Engineer: What is the target, and where does the binder sit?

Analyst: It is a DUF3224 domain-containing protein from Pseudomonadota. The site spans strands bearing aromatic and aliphatic side chains, along with neighbouring loops.

Engineer: Here is the target: MTTDATCTFQLTGWDETTYRDIGQGAKLTHAKVTQTYAGKIEGSGCTDYLLSYTVQGTASFVGLEQITGRVEGRQGSFVIQHSGAFTEGGATSRWEVVAGSGTGELSQLTGSGRYQASHGQPAEVVFDCHFGSEPSSKDRLAGTPGH

And here is the starting minibinder, 68 residues long: RKVKFKKGSPAEKNFEEGLKELKEFFRKKGKEVMKKLGFKSEEDMEEFLEEYPVALQLLYYYVLQYYQ

The predicted pose of the binder on its target:
Amino acid sequence: MTTDATCTFQLTGWDETTYRDIGQGAKLTHAKVTQTYAGKIEGSGCTDYLLSYTVQGTASFVGLEQITGRVEGRQGSFVIQHSGAFTEGGATSRWEVVAGSGTGELSQLTGSGRYQASHGQPAEVVFDCHFGSEPSSKDRLAGTPGH
Amino acid sequence: RKVKFKKGSPAEKNFEEGLKELKEFFRKKGKEVMKKLGFKSEEDMEEFLEEYPVALQLLYYYVLQYYQ
């Protein structure tokens, strides 16, 4: 049910520095971004992005975010992998839970999502996750080494 | 240093319009949100965003949540 995707976040910090100047406006940067979450996710996240700016002023980025808190009442931490771009149409980011990154009650967490933001428009966040409520999922995957 | 958008491009126009809107928001609703995000002044924010404009896109999400 996608109606339980009611998750919001607030930015609490954004540091960004250039670590490689390519020239003519192109550069590689590192951003450390922090946020708090409310709703389906309750907690905090810290994201490290690496960004590649082009000479045209667009960018591509990847990132890893560790979130600590609760997801639908389940306590733990997990990592989201971000892959995205900043173009003339705004920013988009694809989110994947890093398999095996979950701790505590989130040890079996999987999921994916996306984020889309444009200036002057509300941000759109879609995130779909599963907690591995099937107790035998380990047996299916661990017993087939050909994967 | 500063990102140089192609003159007249949609990216340049979107950045300029977005920055203007963000400045108007902080002037009307109070500078406490800007300081919470780590900016000491409007000028400090503008200099940062001119160098790192990807941050502007996510600041719109924060501003819209706060405004509502």

How are changes judged?

Analyst: Each step is compared with the running best. All structures and outcomes are computational predictions, assessed at the interface rather than measured.

Engineer: What do F5M, Y52N and Q57M do together?

Analyst: They are predicted to impair binding, so the start stays. The variant cannot be placed reliably on the target. Binder Y52 originally touches target E16, T17, K27 and T29 and hydrogen-bonds to T18, making its loss a plausible cause, though not an isolated one.

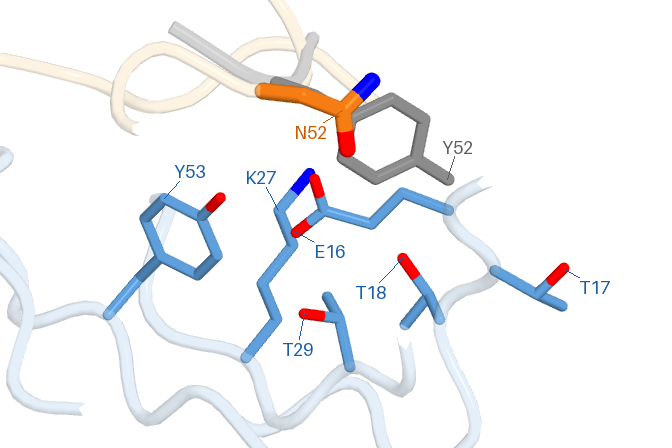
Y52N near target E16, T18 and K27, with the old side chain gray, the new one orange and target residues blue. Here and below, any dashes link polar atoms that lie close in one sampled model; the text follows the consensus of the predictions, so the two can differ.

Engineer: What about L58M with Y61S?

Analyst: The pair is predicted to boost binding and becomes the running best. In helix 4, binder M58 keeps leucine's contacts with target W14 and Y115 and adds F9. Binder S61 gives up tyrosine's contact with that same F9 but hydrogen-bonds to the backbone of target Q121. The smaller residue may leave room for flexible methionine, though neither earns separate credit.

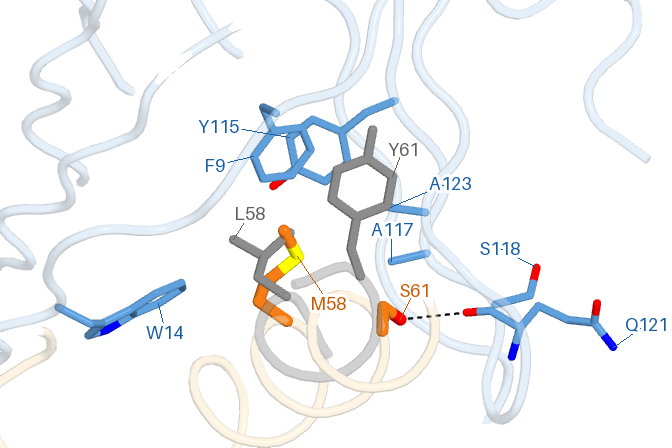
Y61S and L58M with target F9, W14, Y115 and Q121.

Engineer: And R1Q with N14S?

Analyst: That variant underperforms in silico. Binder position 1 keeps its backbone hydrogen bond to target K27, but position 14, in helix 1, loses its bonds to target H119 and the E88 backbone. Serine is probably too short to bridge them.

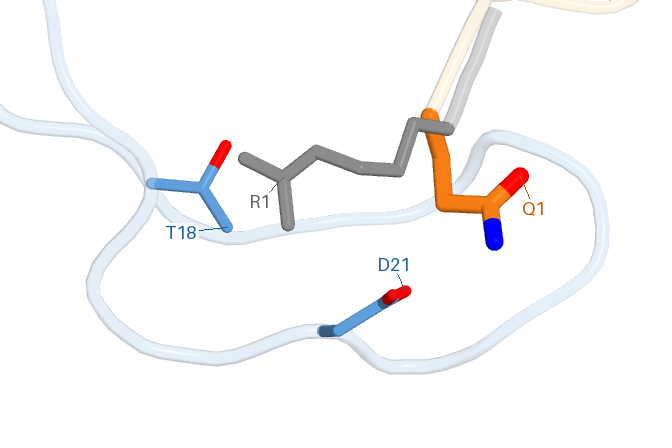
R1Q near target T18 and D21.

Engineer: How do Q57D and Y60D fare?

Analyst: They are predicted to diminish binding. Binder position 57 still touches target F86 but loses G90 and a hydrogen bond to the A117 backbone. Binder D60 only grazes target H119 and G120, where tyrosine rests. Both aspartates may lack the reach.

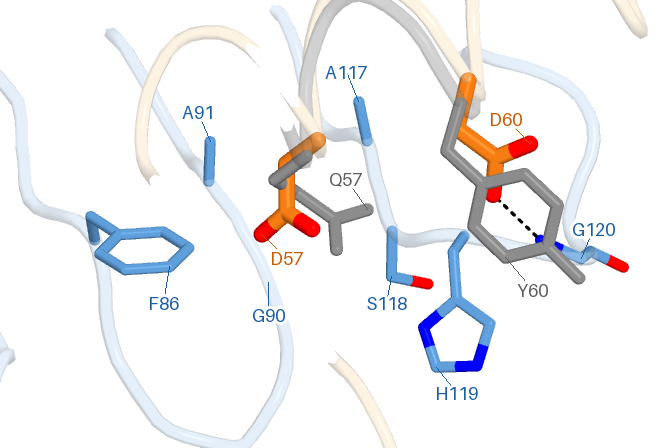
Q57D and Y60D with target F86, A117, H119 and G120.

Engineer: What does F5D do alone?

Analyst: This is expected to be a weaker binder. The loop phenylalanine lies against target G57, whereas aspartate finds no lasting partner, and binder R1 and V3 lose contacts too. A salt bridge appears between binder E51 and target K27, but apparently cannot make up for a loosened loop.

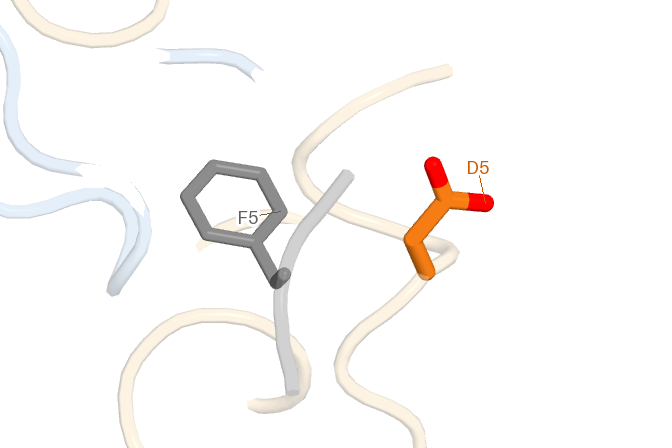
F5D with the old binder overlaid on the new pose and no target residue near enough to draw.

Engineer: And N14E?

Analyst: It is predicted to impair binding. Glutamate only brushes target E88, losing asparagine's hydrogen bonds, while binder E17 and Q57 lose bonds as well. Its extra length, and its charge beside an acidic target residue, probably fit poorly.

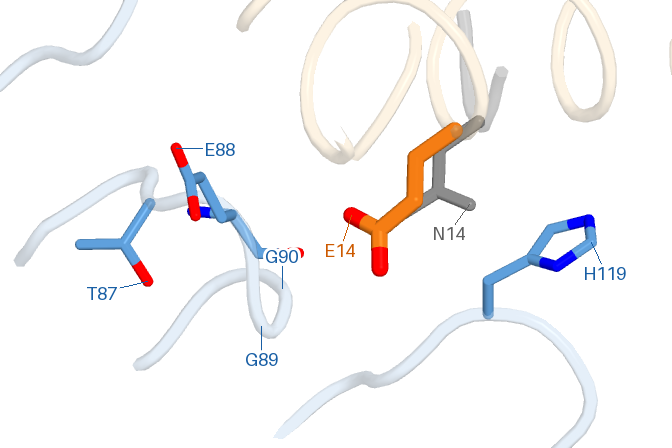
N14E near target E88 and H119.

Engineer: What happens with K36T and L37H in helix 2?

Analyst: The pair underperforms in silico. Binder K36 hardly reaches target T12, while L37 rests against target L11, T12 and G13. Neither replacement holds a contact, and the lost leucine packing seems the likelier cost.

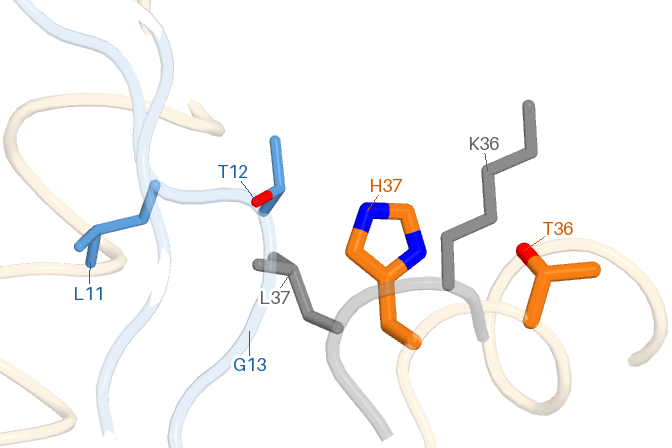
L37H and K36T with target L11, T12 and G13.

Engineer: How about K36R, F48Y and M58I?

Analyst: That is expected to be a far weaker binder. Binder R36 remains peripheral. In helix 3, Y48 hydrogen-bonds to the backbones of target W14 and E16 but no longer packs against E16. Binder I58 loses target F9, perhaps because branched isoleucine lacks methionine's reach. The blame cannot be divided.

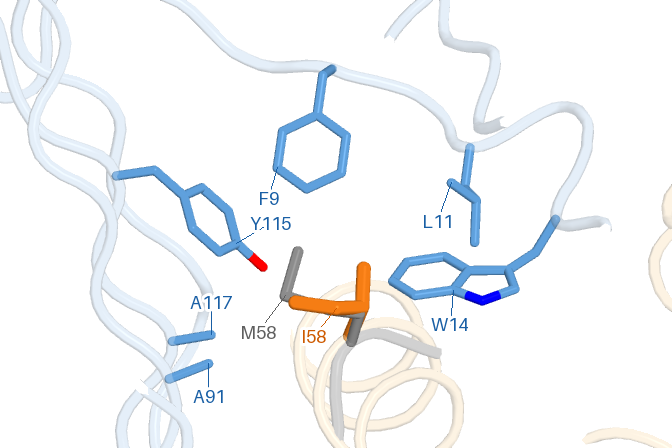
M58I among target F9, W14 and Y115.

Engineer: What does E51Q do?

Analyst: It is predicted to diminish binding. This helix 3 position keeps its backbone hydrogen bond to target K27, and binder L37 loses target G13. The contacts explain little, though removing a negative charge near that lysine may matter.

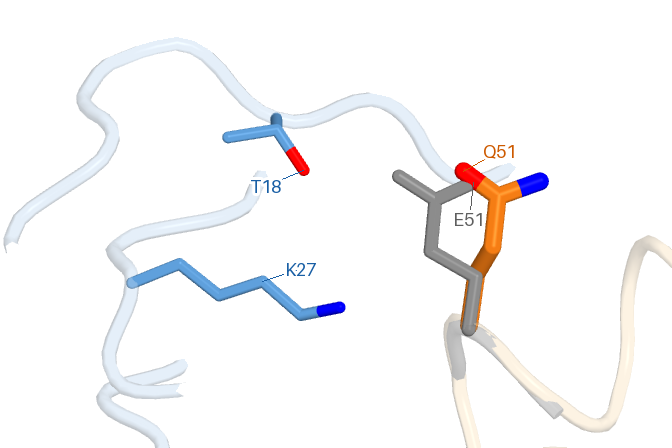
E51Q near target T18 and K27.

Engineer: And N14G with F48R?

Analyst: They are predicted to impair binding. Glycine forfeits the hydrogen bonds to target E88 and H119. Arginine bonds to the target W14 backbone but gives up phenylalanine's packing against W14 and E16. Either loss could be responsible.

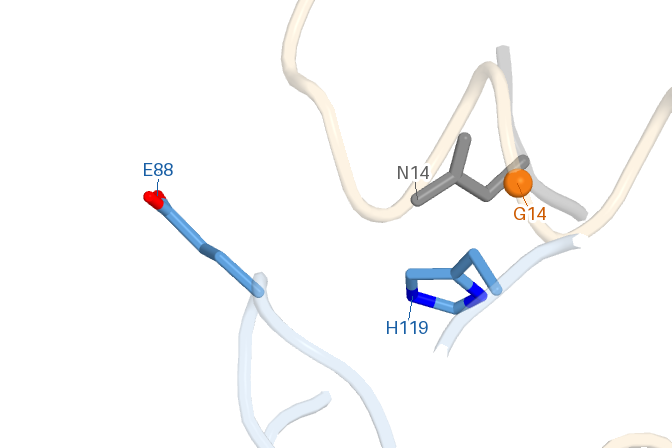
N14G beside target E88 and H119.

Engineer: How does M58W fare?

Analyst: It underperforms in silico. Tryptophan keeps target W14 and Y115 and reaches Y49, F61 and A91, but loses F9. Binder P53 also parts from target F86. The bulky ring may shift helix 4, so touching more residues need not mean fitting better.

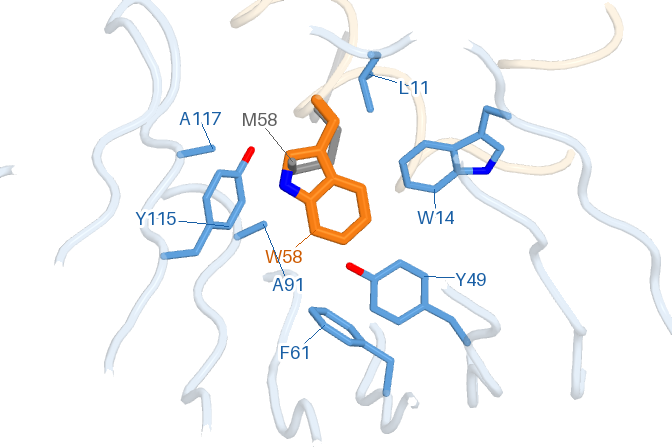
M58W among target W14, Y49, F61 and Y115.

Engineer: What about L59V with Y62I?

Analyst: This is expected to be a weaker binder. Binder position 59 skims target L11 either way, while 62 exchanges target Q10 for F9. Binder N14 and E17 lose their hydrogen bonds to target H119, suggesting an indirect cost.

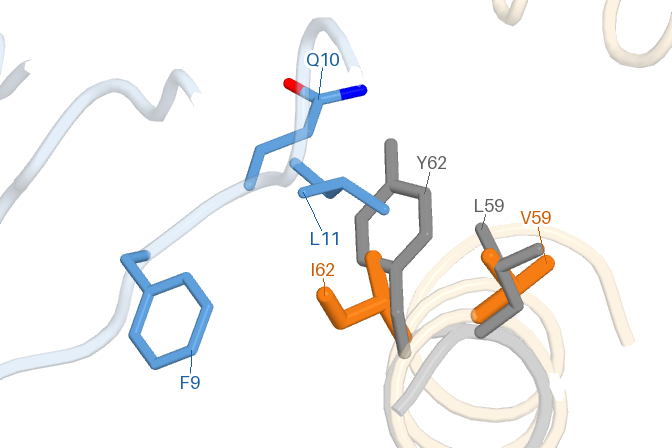
Y62I and L59V with target F9, Q10 and L11.

Engineer: And A11V, Y52M and L59H?

Analyst: They are predicted to diminish binding sharply, and no dependable arrangement emerges. Beforehand, binder A11 touches target E88 and L59 is marginal, while Y52 both packs and hydrogen-bonds around target T18. Losing that tyrosine is again a suspect, and again not isolated.

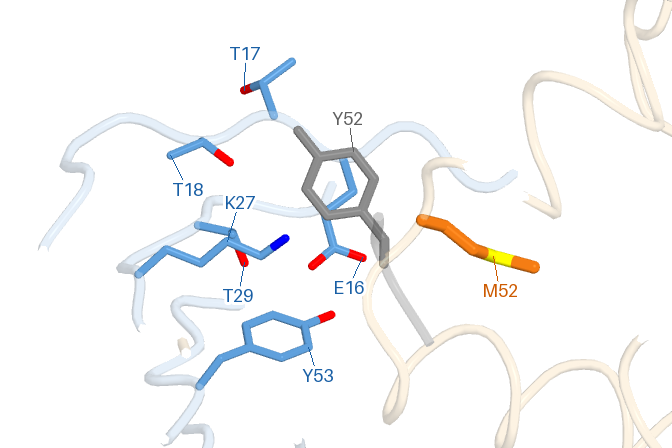
Y52M overlaid on the earlier design's pose, near target E16, T18 and K27.

Engineer: What does A11L do alone?

Analyst: It is predicted to improve binding, and joins M58 and S61 in the running best. From helix 1, alanine reaches only target E88, whereas leucine also meets F86 and T87. The larger nonpolar side chain probably covers more of that aromatic patch.

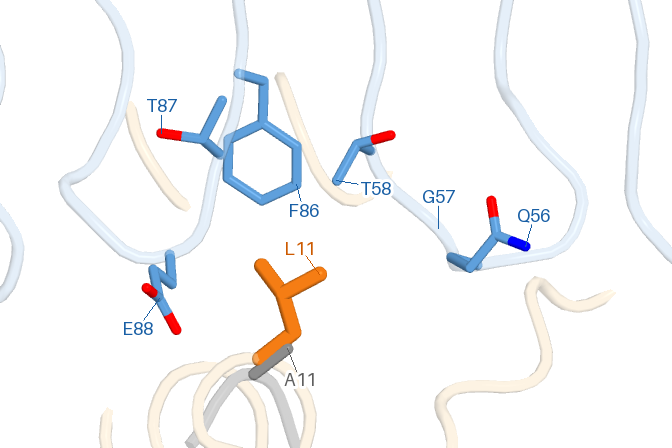
A11L with target F86, T87 and E88.

Engineer: And L11E at that binder position?

Analyst: It underperforms in silico, so leucine stays. Glutamate exchanges target F86 and T87 for T58 and sits close to the like-charged E88. Lost nonpolar contact and repulsion are both plausible costs.

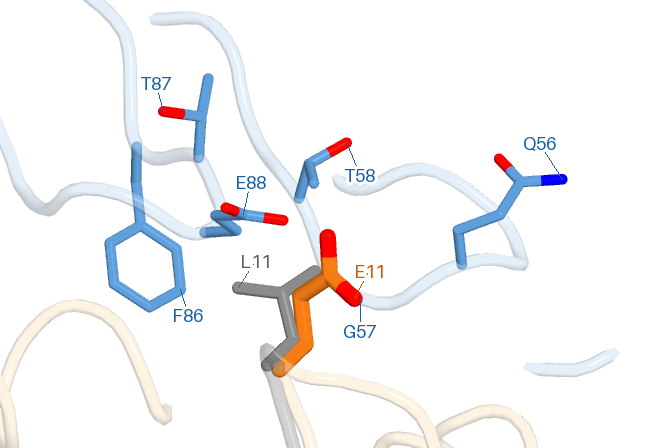
L11E near target T58, F86 and E88.

Engineer: How about S61L?

Analyst: It is predicted to impair binding. Leucine touches target F9 but loses A117 and the hydrogen bond to the Q121 backbone. As with the earlier tyrosine replacement, a small polar residue seems to suit this spot.

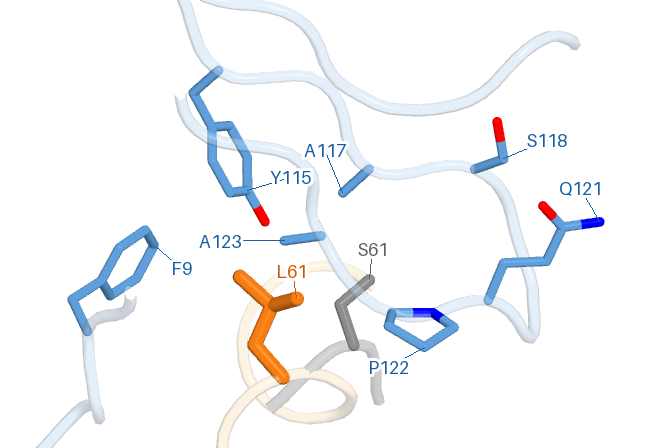
S61L with target F9, A117 and Q121.

Engineer: What do E51L and Q57Y do?

Analyst: They are predicted to diminish binding. Binder position 51 keeps its backbone bond to target K27 but loses its charge. Binder Y57 retains only target F86, dropping G90 and A117, and binder S61 loses its bond to target Q121. The ring may fit this corner poorly.

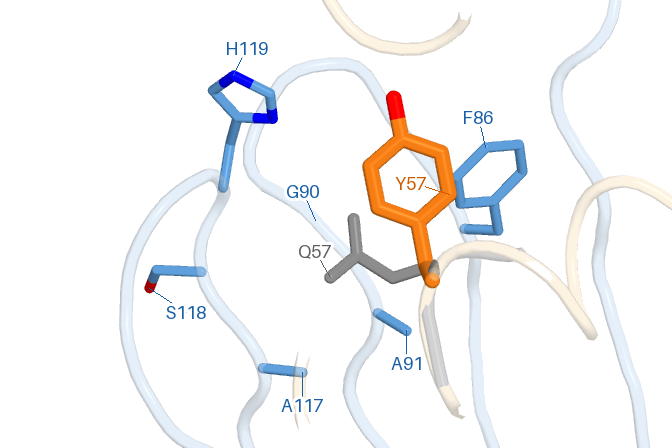
Q57Y near target F86, G90 and A117.

Engineer: And R1K, Y60Q and Y62S?

Analyst: This variant outperforms in silico and becomes the running best. Binder Q60 hydrogen-bonds to target H119 and the G120 backbone, and binder S62 to the target L11 backbone, where the tyrosines only pack. Binder K1 keeps the backbone bond to target K27 but loses arginine's salt bridge to D21. The new bonds may outweigh that loss, though no change is isolated.

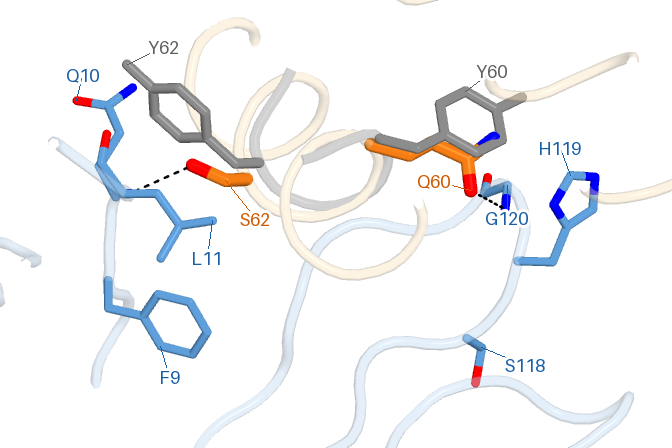
Y60Q and Y62S with target L11, H119 and G120.

Engineer: Which design ranks highest overall?

Analyst: The one carrying R1K, A11L, L58M, Y60Q, Y61S and Y62S. Its interface is confidently modelled, and it is expected to be a far stronger binder than the start. Its sequence is: KKVKFKKGSPLEKNFEEGLKELKEFFRKKGKEVMKKLGFKSEEDMEEFLEEYPVALQMLQSSVLQYYQ

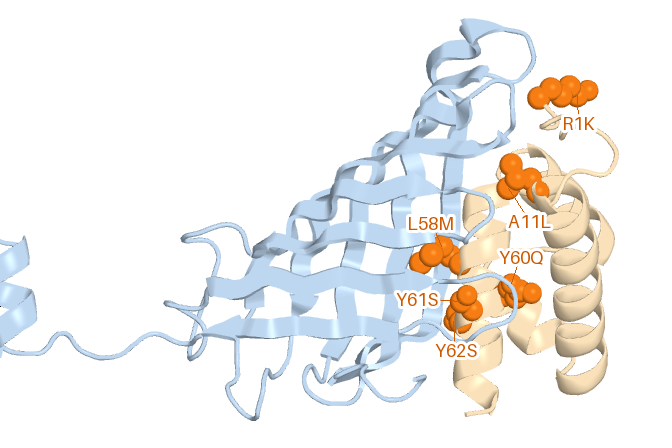
The final complex, with the target pale blue, the binder pale orange and side chains differing from the start as orange spheres.

Engineer: So what does this target want from a binder?

Analyst: The predictions favor a fitted nonpolar centre. Binder F48, V54 and A55 gather on target W14, flexible binder M58 reaches target F9 and Y115, and binder L11 covers target F86. At the edges, binder F5, L37 and Y52 appear worth keeping, as does acidic E51.

Around that centre, they favor neutral hydrogen-bonding side chains, mostly paired with target backbone: asparagine at binder position 14, glutamine at 57 and 60, and serine at 61 and 62. The evidence for 48, 52, 57, 60, 62 and 37 comes from combined changes, and that for 54 and 55 from contacts alone.

They disfavor acids at binder positions 5, 11 and 14, bulk at 61, tryptophan at 58, and combinations that remove Y52.